Side-chain replacements in an antibody Fv designed against a Hyphomicrobiales RNA-binding protein

The target is an RNA-binding protein from Hyphomicrobiales: MARQRERTDPPEPASPARQRIDLFIWHARFLRSRSAAADLVRKGHVRVNALRVTQPGHSLKTGDVLTLALPGRTWIVRVEAFSERRGPAEAGLALYTRLDAAMDATSA

The starting Fv, numbered sequentially along each chain, is: VH: QVQLQQPGAELVKPGASVKVSCKASGYTSSSAAFYWVKQRPGQGLEWIGRIATIFGVTNYNQKFKGKATLTVDKSSSTAYMQLSSLTSEDSAVYYCAIQLDPDSSYVEYWGQGTSVTVSS VL: DIVMTQSQKFMSTSVGDRVSVTCKASQNVLNALAWYQQKPGQSPKALIYSASNRASGVPDRFTGSGSGTDFTLTISNVQSEDLAEYFCQQLFSITGTFGAGTKLELK

The two are predicted to dock like this:
Amino acid sequence: MARQRERTDPPEPASPARQRIDLFIWHARFLRSRSAAADLVRKGHVRVNALRVTQPGHSLKTGDVLTLALPGRTWIVRVEAFSERRGPAEAGLALYTRLDAAMDATSA
Amino acid sequence: QVQLQQPGAELVKPGASVKVSCKASGYTSSSAAFYWVKQRPGQGLEWIGRIATIFGVTNYNQKFKGKATLTVDKSSSTAYMQLSSLTSEDSAVYYCAIQLDPDSSYVEYWGQGTSVTVSS
Amino acid sequence: DIVMTQSQKFMSTSVGDRVSVTCKASQNVLNALAWYQQKPGQSPKALIYSASNRASGVPDRFTGSGSGTDFTLTISNVQSEDLAEYFCQQLFSITGTFGAGTKLELK
């Protein structure tokens, strides 16, 4: 309790420079819980810049390209930003850009 | 229907700054990102930067860092680009454009462009 | 930055011809490639997204193909209204860069 918190400007929504991959997957709303996101990573279903990653604490940066082998289909996304918390659905959509959507459009 | 409205022209003096607006309508998503693009006469398109509306997160082309500053007013759905320390090389048409769907890798809707003229 | 190269700056053609505009990326961009048409005095219009998908309202004569580093916009049965400049853009990286453009002119 000894750390002072000034009651000045409310924090701008900070976009951290980096974030754990399990937090990002959860904040971006690819999965409903952080534990599910961590499990996806531990099971080897995630690649970062084409390299398989199994550590849920792997540190992402903006511009990283993720391959997510999710139930039903694979997603390839570029990290656009990080949020301090899991926000509403629209906030999650702002965290990434999907790079492979046309491959799915052709299968529809 | 999504529409992006920009002022048609801005006349400014060398060394000054200009702030170009881009008012978006016809969408309800807060996940949108605004893109800014420069086009000098007879030349191609240069990406300037991107701003995500919900967080105000910006990404700039390194060439434009220090030249362009992107902001967004979410309440009015208006994006702004400020160009500083203007020179004749900044005379161009500037487009705003918007990506609404993170599942689509392209910039869907374009404003009509703002012609910025830097002259003494 | 990913450099997008459109090797031909100008192409001359006639109505009814088939033309191909090429675009080469300096690294693999998957299929994160868009094509835009810009007519004189107008803003760019999206033609193709994700390398091969036509944007809404784009005629069937416009076809996008390729992936990775080599991309092609093909216009079959060129019409007089296709006189325009064509740009590719990669959207793989945050710095979504454009090609320098290819201006299509009718003979």
């Amino acid at each position: 309790m000894a750390r002072q918190r000034e009651r000045t400007d409310p924090p701008e929504p900070a976009s951290p420079a980096r974030q754990r991959i399990d937090l990002f997957i959860w904040h971006a709303r690819f999965l409903r819980s952080r534990s599910a996101a961590a499990d996806l990573v531990r099971k080897g279903h995630v690649r970062v810049n084409a390299l398989r990653v199994t550590q849920p604490g792997h540190s992402l940066k903006t511009g990283d390209v993720l391959t997510l082998a999710l139930p039903g289909r694979t997603w390839i996304v570029r990290v656009e930003a990080f949020s301090e918390r899991r926000g509403p659905a629209e906030a999650g959509l702002a965290l990434y850009t999907r790079l492979d959507a046309a491959m799915d459009a052709t299968s529809a | 229907q999504v529409q992006l409205q920009q002022p048609g022209a801005e006349l400014v003096k060398p060394g000054a700054s200009v702030k170009v607006s881009c008012k978006a309508s016809g969408y309800t998503s807060s996940s949108a990102a605004f893109y800014w693009v420069k086009q000098r006469p007879g030349q191609g398109l240069e990406w300037i930067g991107r701003i995500a509306t919900i967080f105000g997160v910006t990404n700039y082309n390194q060439k434009f860092k220090g030249k362009a500053t992107l902001t967004v007013d979410k309440s009015s759905s208006t994006a702004y680009m400020q160009l500083s320390s203007l020179t004749s090389e900044d005379s161009a048409v500037y487009y705003c454009a918007i990506q609404l769907d993170p599942d689509s890798s392209y910039v869907e809707y374009w404003g009509q462009g703002t012609s910025v003229t830097v002259s003494s | 930055d990913i450099v997008m190269t459109q090797s031909q700056k100008f192409m001359s053609t006639s109505v009814g011809d088939r033309v191909s505009v090429t675009c080469k990326a300096s690294q693999n961009v998957l299929n994160a490639l868009a094509w835009y048409q810009q007519k004189p005095g107008q803003s760019p219009k999206a033609l193709i997204y994700s390398a091969s998908n036509r944007a809404s309202g784009v005629p069937d004569r416009f076809t996008g193909s390729g992936s990775g580093t080599d991309f092609t916009l093909t216009i079959s049965n060129v019409q007089s209204e296709d006189l325009a400049e064509y740009f590719c853009q990669q959207l793989f990286s945050i710095t979504g860069t454009f090609g320098a453009g290819t201006k299509l002119e009718l003979k």

All structures and binding changes described here are computational predictions, unconfirmed by measurement.

The replacement VH S105R likely makes the binder neither tighter nor looser than the starting design. VH Ser105 hydrogen-bonds to the backbone of target Arg98, whereas the arginine rests against target Ala101. VH Pro102 also loses its backbone bond to target Arg98, so the new contact may simply offset the losses. The starting sequence remains the working design.

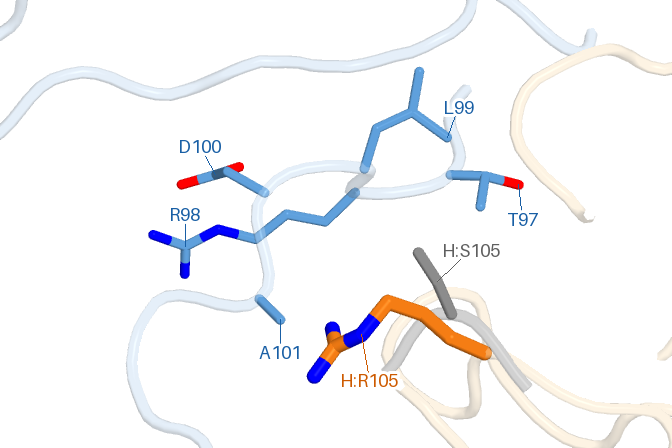
VH S105R beside target residues Thr97 to Ala101, with the old side chain gray, the new one orange and the target blue. These views use one predicted model apiece and draw its polar contacts as dashes; the text counts only contacts that most of the models share.

Against the working design, the variant with VH N59Y and VH D103W loses on predicted affinity. VH Asn59 only grazes target Glu80, and VH Asp103 lies at the edge of target Trp75, Tyr96, Arg98 and Ala101. The variant cannot be placed reliably on the target, so contacts do not explain the loss.

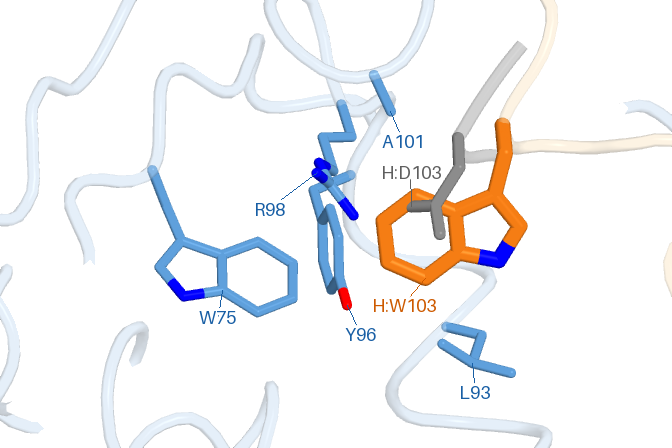
VH D103W with target Trp75, Leu93, Tyr96, Arg98 and Ala101.

In the VH I54Y variant, the modelled interaction with the target is strengthened. The isoleucine in CDR-H2 meets only target Ala91, while the tyrosine spans target Glu90, Ala91 and Ala94. Alanines leave a helical surface open to a broad ring, and this wider coverage plausibly outweighs the lost packing of VH Arg50 against target Glu80. This variant becomes the working design.

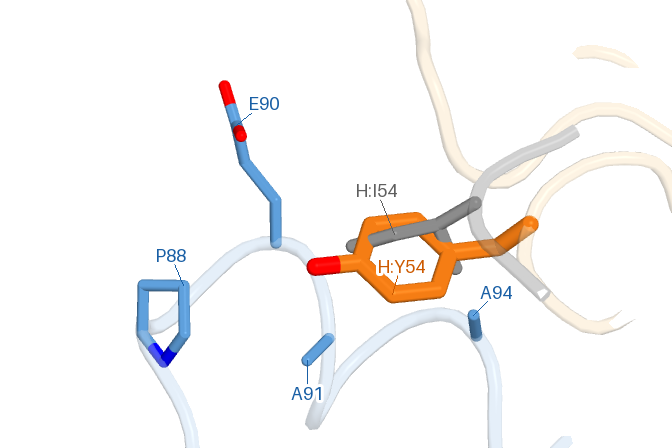
VH I54Y with target Pro88, Glu90, Ala91 and Ala94.

With that design as the baseline, VH S105D sharply lowers predicted affinity. The serine now only brushes target Thr97, Arg98 and Leu99, and the variant has no dependable binding geometry. One possible reason is the cost of stripping water from a carboxylate near target Leu99.

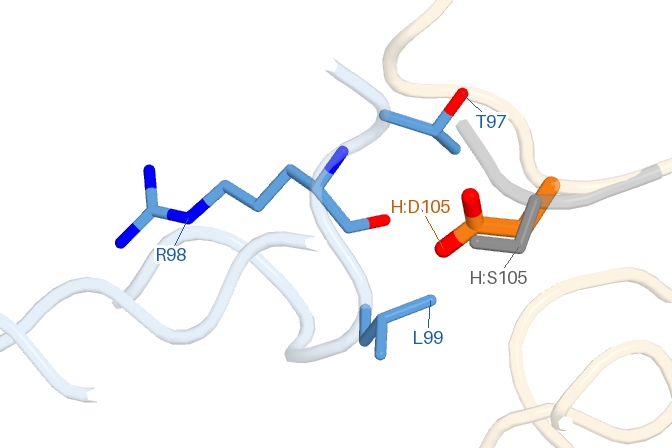
VH S105D, overlaid on the earlier design's pose, with target Thr97, Arg98 and Leu99.

Computationally, the binder carrying VH F55H and VL L30N binds much less favorably than the working design. VH His55 retains the phenylalanine's contacts with target Ala94 and Leu95 but not Ser83. VL Leu30 lies against target Ile76 and Leu99, whereas asparagine scarcely reaches the former. Although VH Arg50 regains its packing with target Glu80, both replacements put polar groups against hydrophobic surface, and either could be responsible.

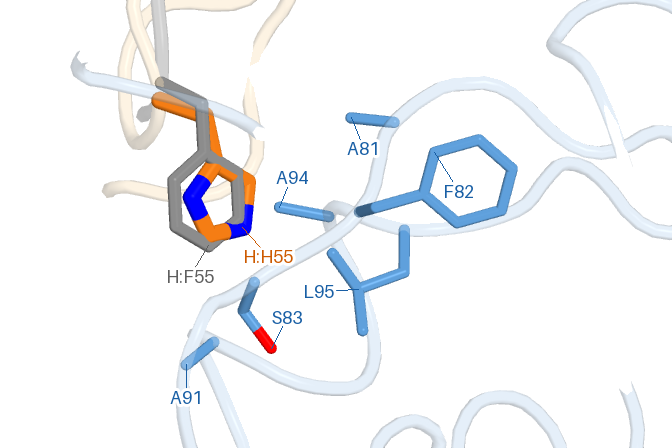
VH F55H with target Ala81, Phe82, Ser83, Ala91, Ala94 and Leu95.

For the binder carrying VH S31D and VL S93K, predicted association is strongly disfavored relative to the working design. VH Ser31 sits against target Leu93 and Ala94, and VL Ser93 bonds through its backbone to target Arg78. No reliable complex emerges, but an acid beside nonpolar residues and a lysine beside an arginine are both plausible liabilities.

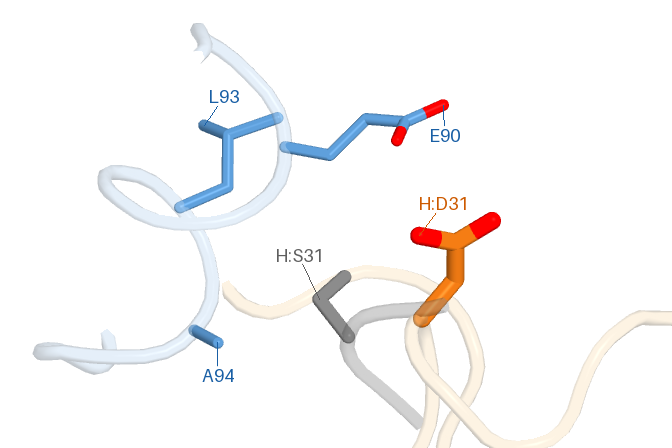
VH S31D, superposed on the earlier design's pose, with target Glu90, Leu93 and Ala94.

Together, VH F55Y and VH S105F likely make the binder much tighter than the working design. VH Tyr55 preserves the ring's contacts with target Ser83, Ala94 and Leu95, adds Ala81, and hydrogen-bonds to the backbone of target Ala91. VH Phe105 settles against target Thr97 and Leu99, which serine hardly reaches. Elsewhere, VH Ser30 gains a hydrogen bond to target Glu90, while VH Ser31 leaves target Ala94 and VH Pro102 loses its bond to target Arg98. Both rings appear well suited, though their contributions cannot be separated, and both enter the working design.

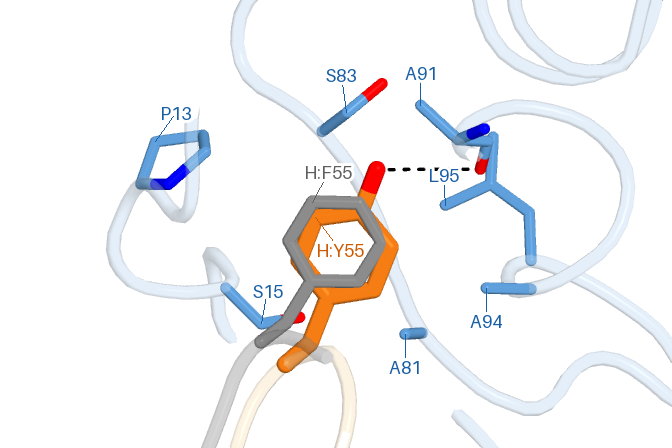
VH F55Y with target Pro13, Ser15, Ala81, Ser83, Ala91, Ala94 and Leu95.

Against this design, the variant with VH Y54V and VL L30N loses heavily on predicted affinity. Valine makes no lasting contact where tyrosine covers the target helix. VL Asn30 trades the leucine's contacts with target Ile76, Leu99 and Met103 for a hydrogen bond to the Leu99 backbone. VH Ser30 and VH Tyr55 also lose their hydrogen bonds, and new contacts with target Ser15 and Thr62 apparently cannot compensate.

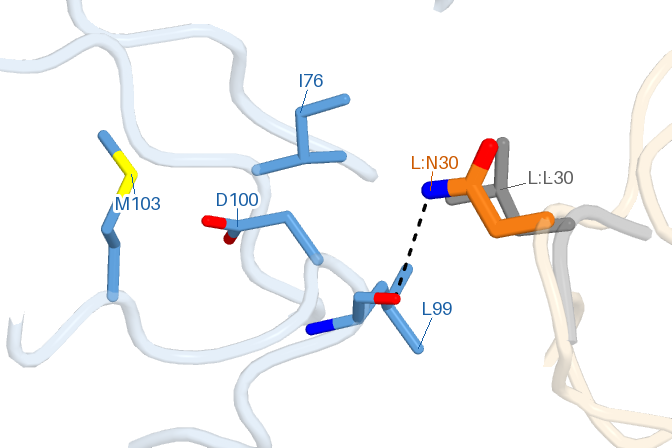
VL L30N with target Ile76, Leu99, Asp100 and Met103.

In the variant with VH Y54H and VL F92L, the modelled interaction is greatly weakened. Of the tyrosine's three target partners, histidine keeps only Ala94. VL Leu92, in CDR-L3, retains the backbone bond to target Arg78 and the contact with Leu99, but loses target Val65. Both smaller side chains cover less surface, which probably accounts for the decline.

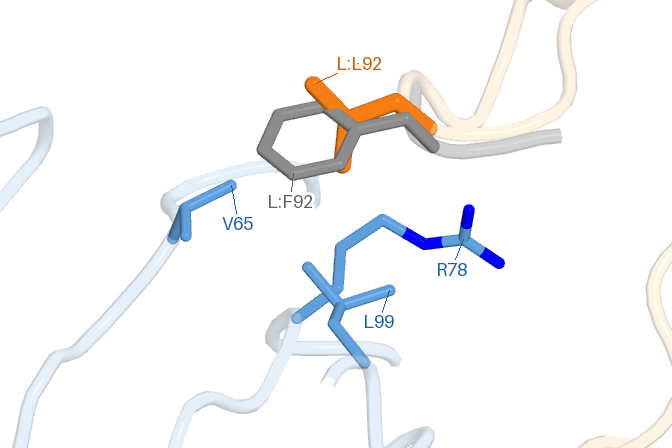
VL F92L with target Val65, Arg78 and Leu99.

Relative to the working design, VH S30Y with VL I94H lowers predicted affinity. VH Tyr30 leans on target Glu90 in place of the serine's hydrogen bond. VL His94 gives up the isoleucine's contact with target Gly63, keeps Thr62 and Arg78, and forms hydrogen bonds to target Arg78 and Glu80. Such bonds compete with water and may not repay what is lost.

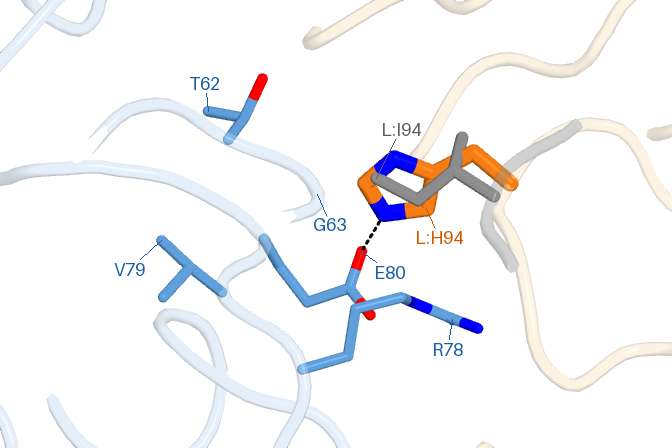
VL I94H with target Thr62, Gly63, Arg78, Val79 and Glu80.

Computationally, the binder carrying VH S29R and VL L30Y binds less favorably than the working design. Neither residue at VH position 29 engages the target persistently. VL Tyr30 keeps target Met103 but loses Ile76 and Leu99, while VL Asn31 picks up target Ala102. The contacts suggest that leucine fits this hydrophobic patch better, although the arginine may also contribute.

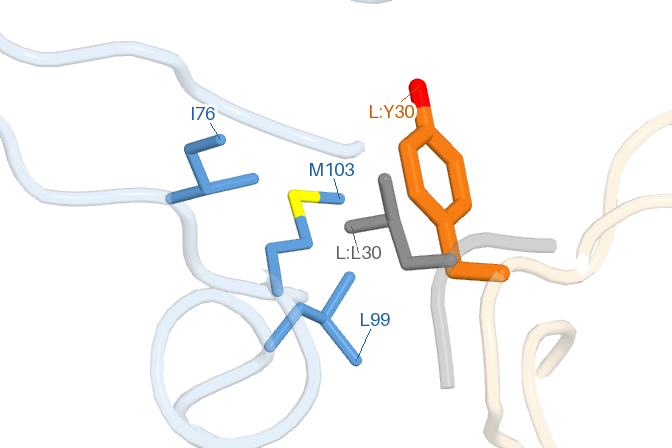
VL L30Y with target Ile76, Leu99 and Met103.

For the binder carrying VH Y55K and VL F92W, predicted association is far less favorable than for the working design. The lysine sustains none of the tyrosine's contacts. VL Trp92 still meets target Val65 but loses Leu99 and the bond to Arg78. The binder moves on the target, and VL Leu30 also leaves target Leu99, so the disruption extends to both chains.

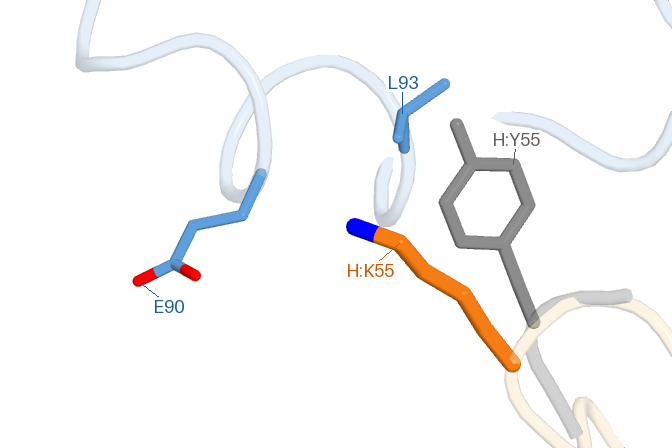
VH Y55K with target Glu90 and Leu93, the earlier binder being overlaid on the new pose.

The pair VH F105W and VL F92I likely makes the binder much looser than the working design. Tryptophan meets the same target residues as VH Phe105, namely Thr97 and Leu99. VL Ile92, like leucine before it, keeps target Arg78 and Leu99 but loses Val65. This again suggests that phenylalanine bridges the site better, although a cost from the bulkier tryptophan cannot be excluded.

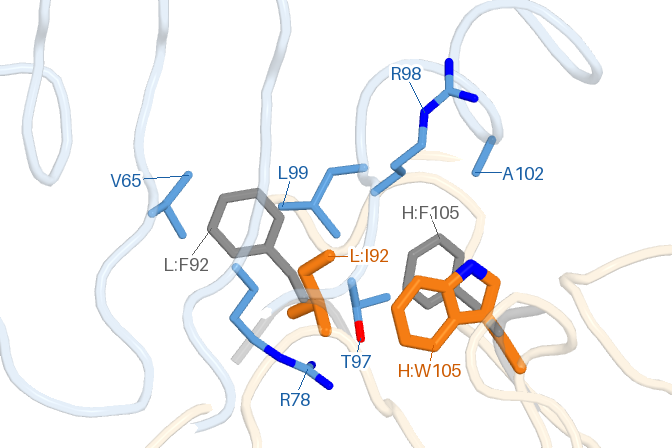
VH F105W and VL F92I with target Val65, Arg78, Thr97, Arg98, Leu99 and Ala102.

Against the working design, the variant with VL L91Y and VL S93T loses substantially on predicted affinity. VL Tyr91 keeps its backbone bond to target Arg78 and adds Leu99, while VL Thr93 bonds to target Arg78, which the serine only skims. The binder also shifts, gaining VH contacts with target Ala91, Leu93 and Arg98 and separating VH Arg50 from the like-charged target Arg78. However, VH Ser30 loses its bond to target Glu90, and VH Tyr54 leaves target Ala94. These mixed changes do not readily explain so large a loss.

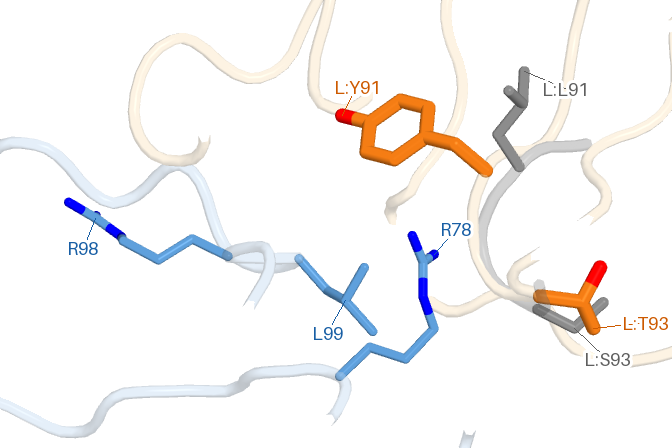
VL L91Y and VL S93T with target Arg78, Arg98 and Leu99.

In the variant with VH R50H and VH Y54D, the computed interaction is severely weakened. VH Arg50, despite its proximity to target Arg78, forms a salt bridge with target Glu80 that a mostly neutral histidine is unlikely to reproduce. Aspartate replaces the ring covering the helix with a negative charge near target Glu90. Both explanations are tentative, since the variant's position on the target is uncertain.

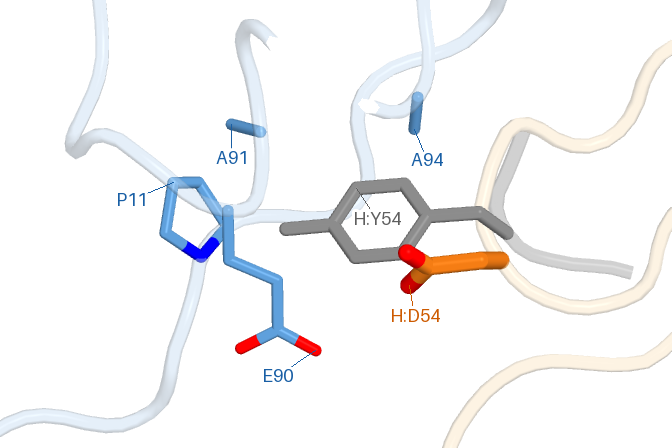
VH Y54D, overlaid on the earlier design's pose, with target Pro11, Glu90, Ala91 and Ala94.

With the working design as the baseline, VH S31L with VH D103N raises predicted affinity. VH Ser31 has no stable contact at this stage, whereas leucine lies against target Leu93 and Ala94. VH Asn103 gives up the aspartate's hydrogen bond to the target Arg98 backbone and its contact with Ala101. The binder shifts, and VL Leu30 gains target Asp100. Added hydrophobic contact is a reasonable explanation, but neither replacement is tested alone. Both are carried forward.

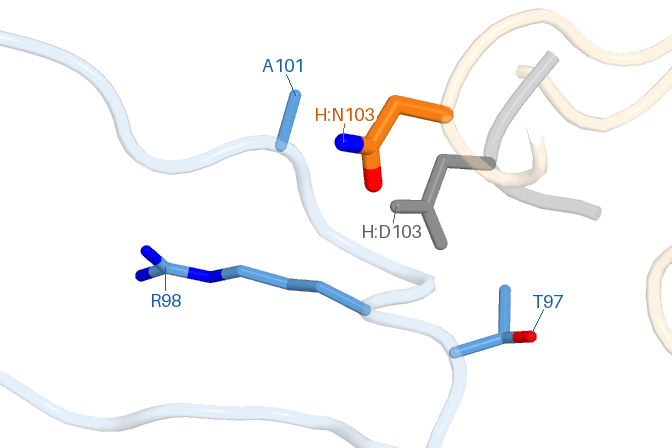
VH D103N with target Thr97, Arg98 and Ala101.

This variant is the best overall, with a confidently modelled interface and much stronger predicted binding than the starting Fv. It carries VH S31L, I54Y, F55Y, D103N and S105F, with VL unchanged.

Its sequence is: VH: QVQLQQPGAELVKPGASVKVSCKASGYTSSLAAFYWVKQRPGQGLEWIGRIATYYGVTNYNQKFKGKATLTVDKSSSTAYMQLSSLTSEDSAVYYCAIQLDPNSFYVEYWGQGTSVTVSS VL: DIVMTQSQKFMSTSVGDRVSVTCKASQNVLNALAWYQQKPGQSPKALIYSASNRASGVPDRFTGSGSGTDFTLTISNVQSEDLAEYFCQQLFSITGTFGAGTKLELK

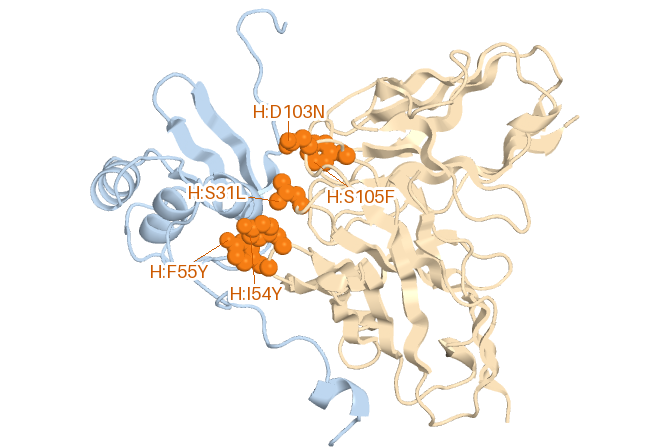
The final complex, with the target pale blue, the binder pale orange and side chains differing from the start as orange spheres.

The predictions favor broad, uncharged side chains over the target's helical surface from Glu90 to Leu95. VH Tyr54 covers it, VH Tyr55 adds packing and a bond to the target backbone, VH Leu31 supplies aliphatic contact, and the small VH Ser30 bonds to target Glu90. Around target Leu99, they favor VH Phe105, VL Leu30 and VL Phe92, the last also reaching target Val65. Polar anchoring comes from the backbone of VL Leu91 and Phe92 at target Arg78, beside the nonpolar VL Ile94, and from VH Arg50 at target Glu80 and VH Asn59 at target Thr62.

The predictions disfavor aspartate at VH 105 and, on the less certain evidence of paired replacements, aspartate at VH 31, smaller or charged residues at VH 54 and 55, and the departures tried from VL Leu30 and Phe92. Extra bulk or hydrogen bonds appear to offer little when they displace existing hydrophobic contacts.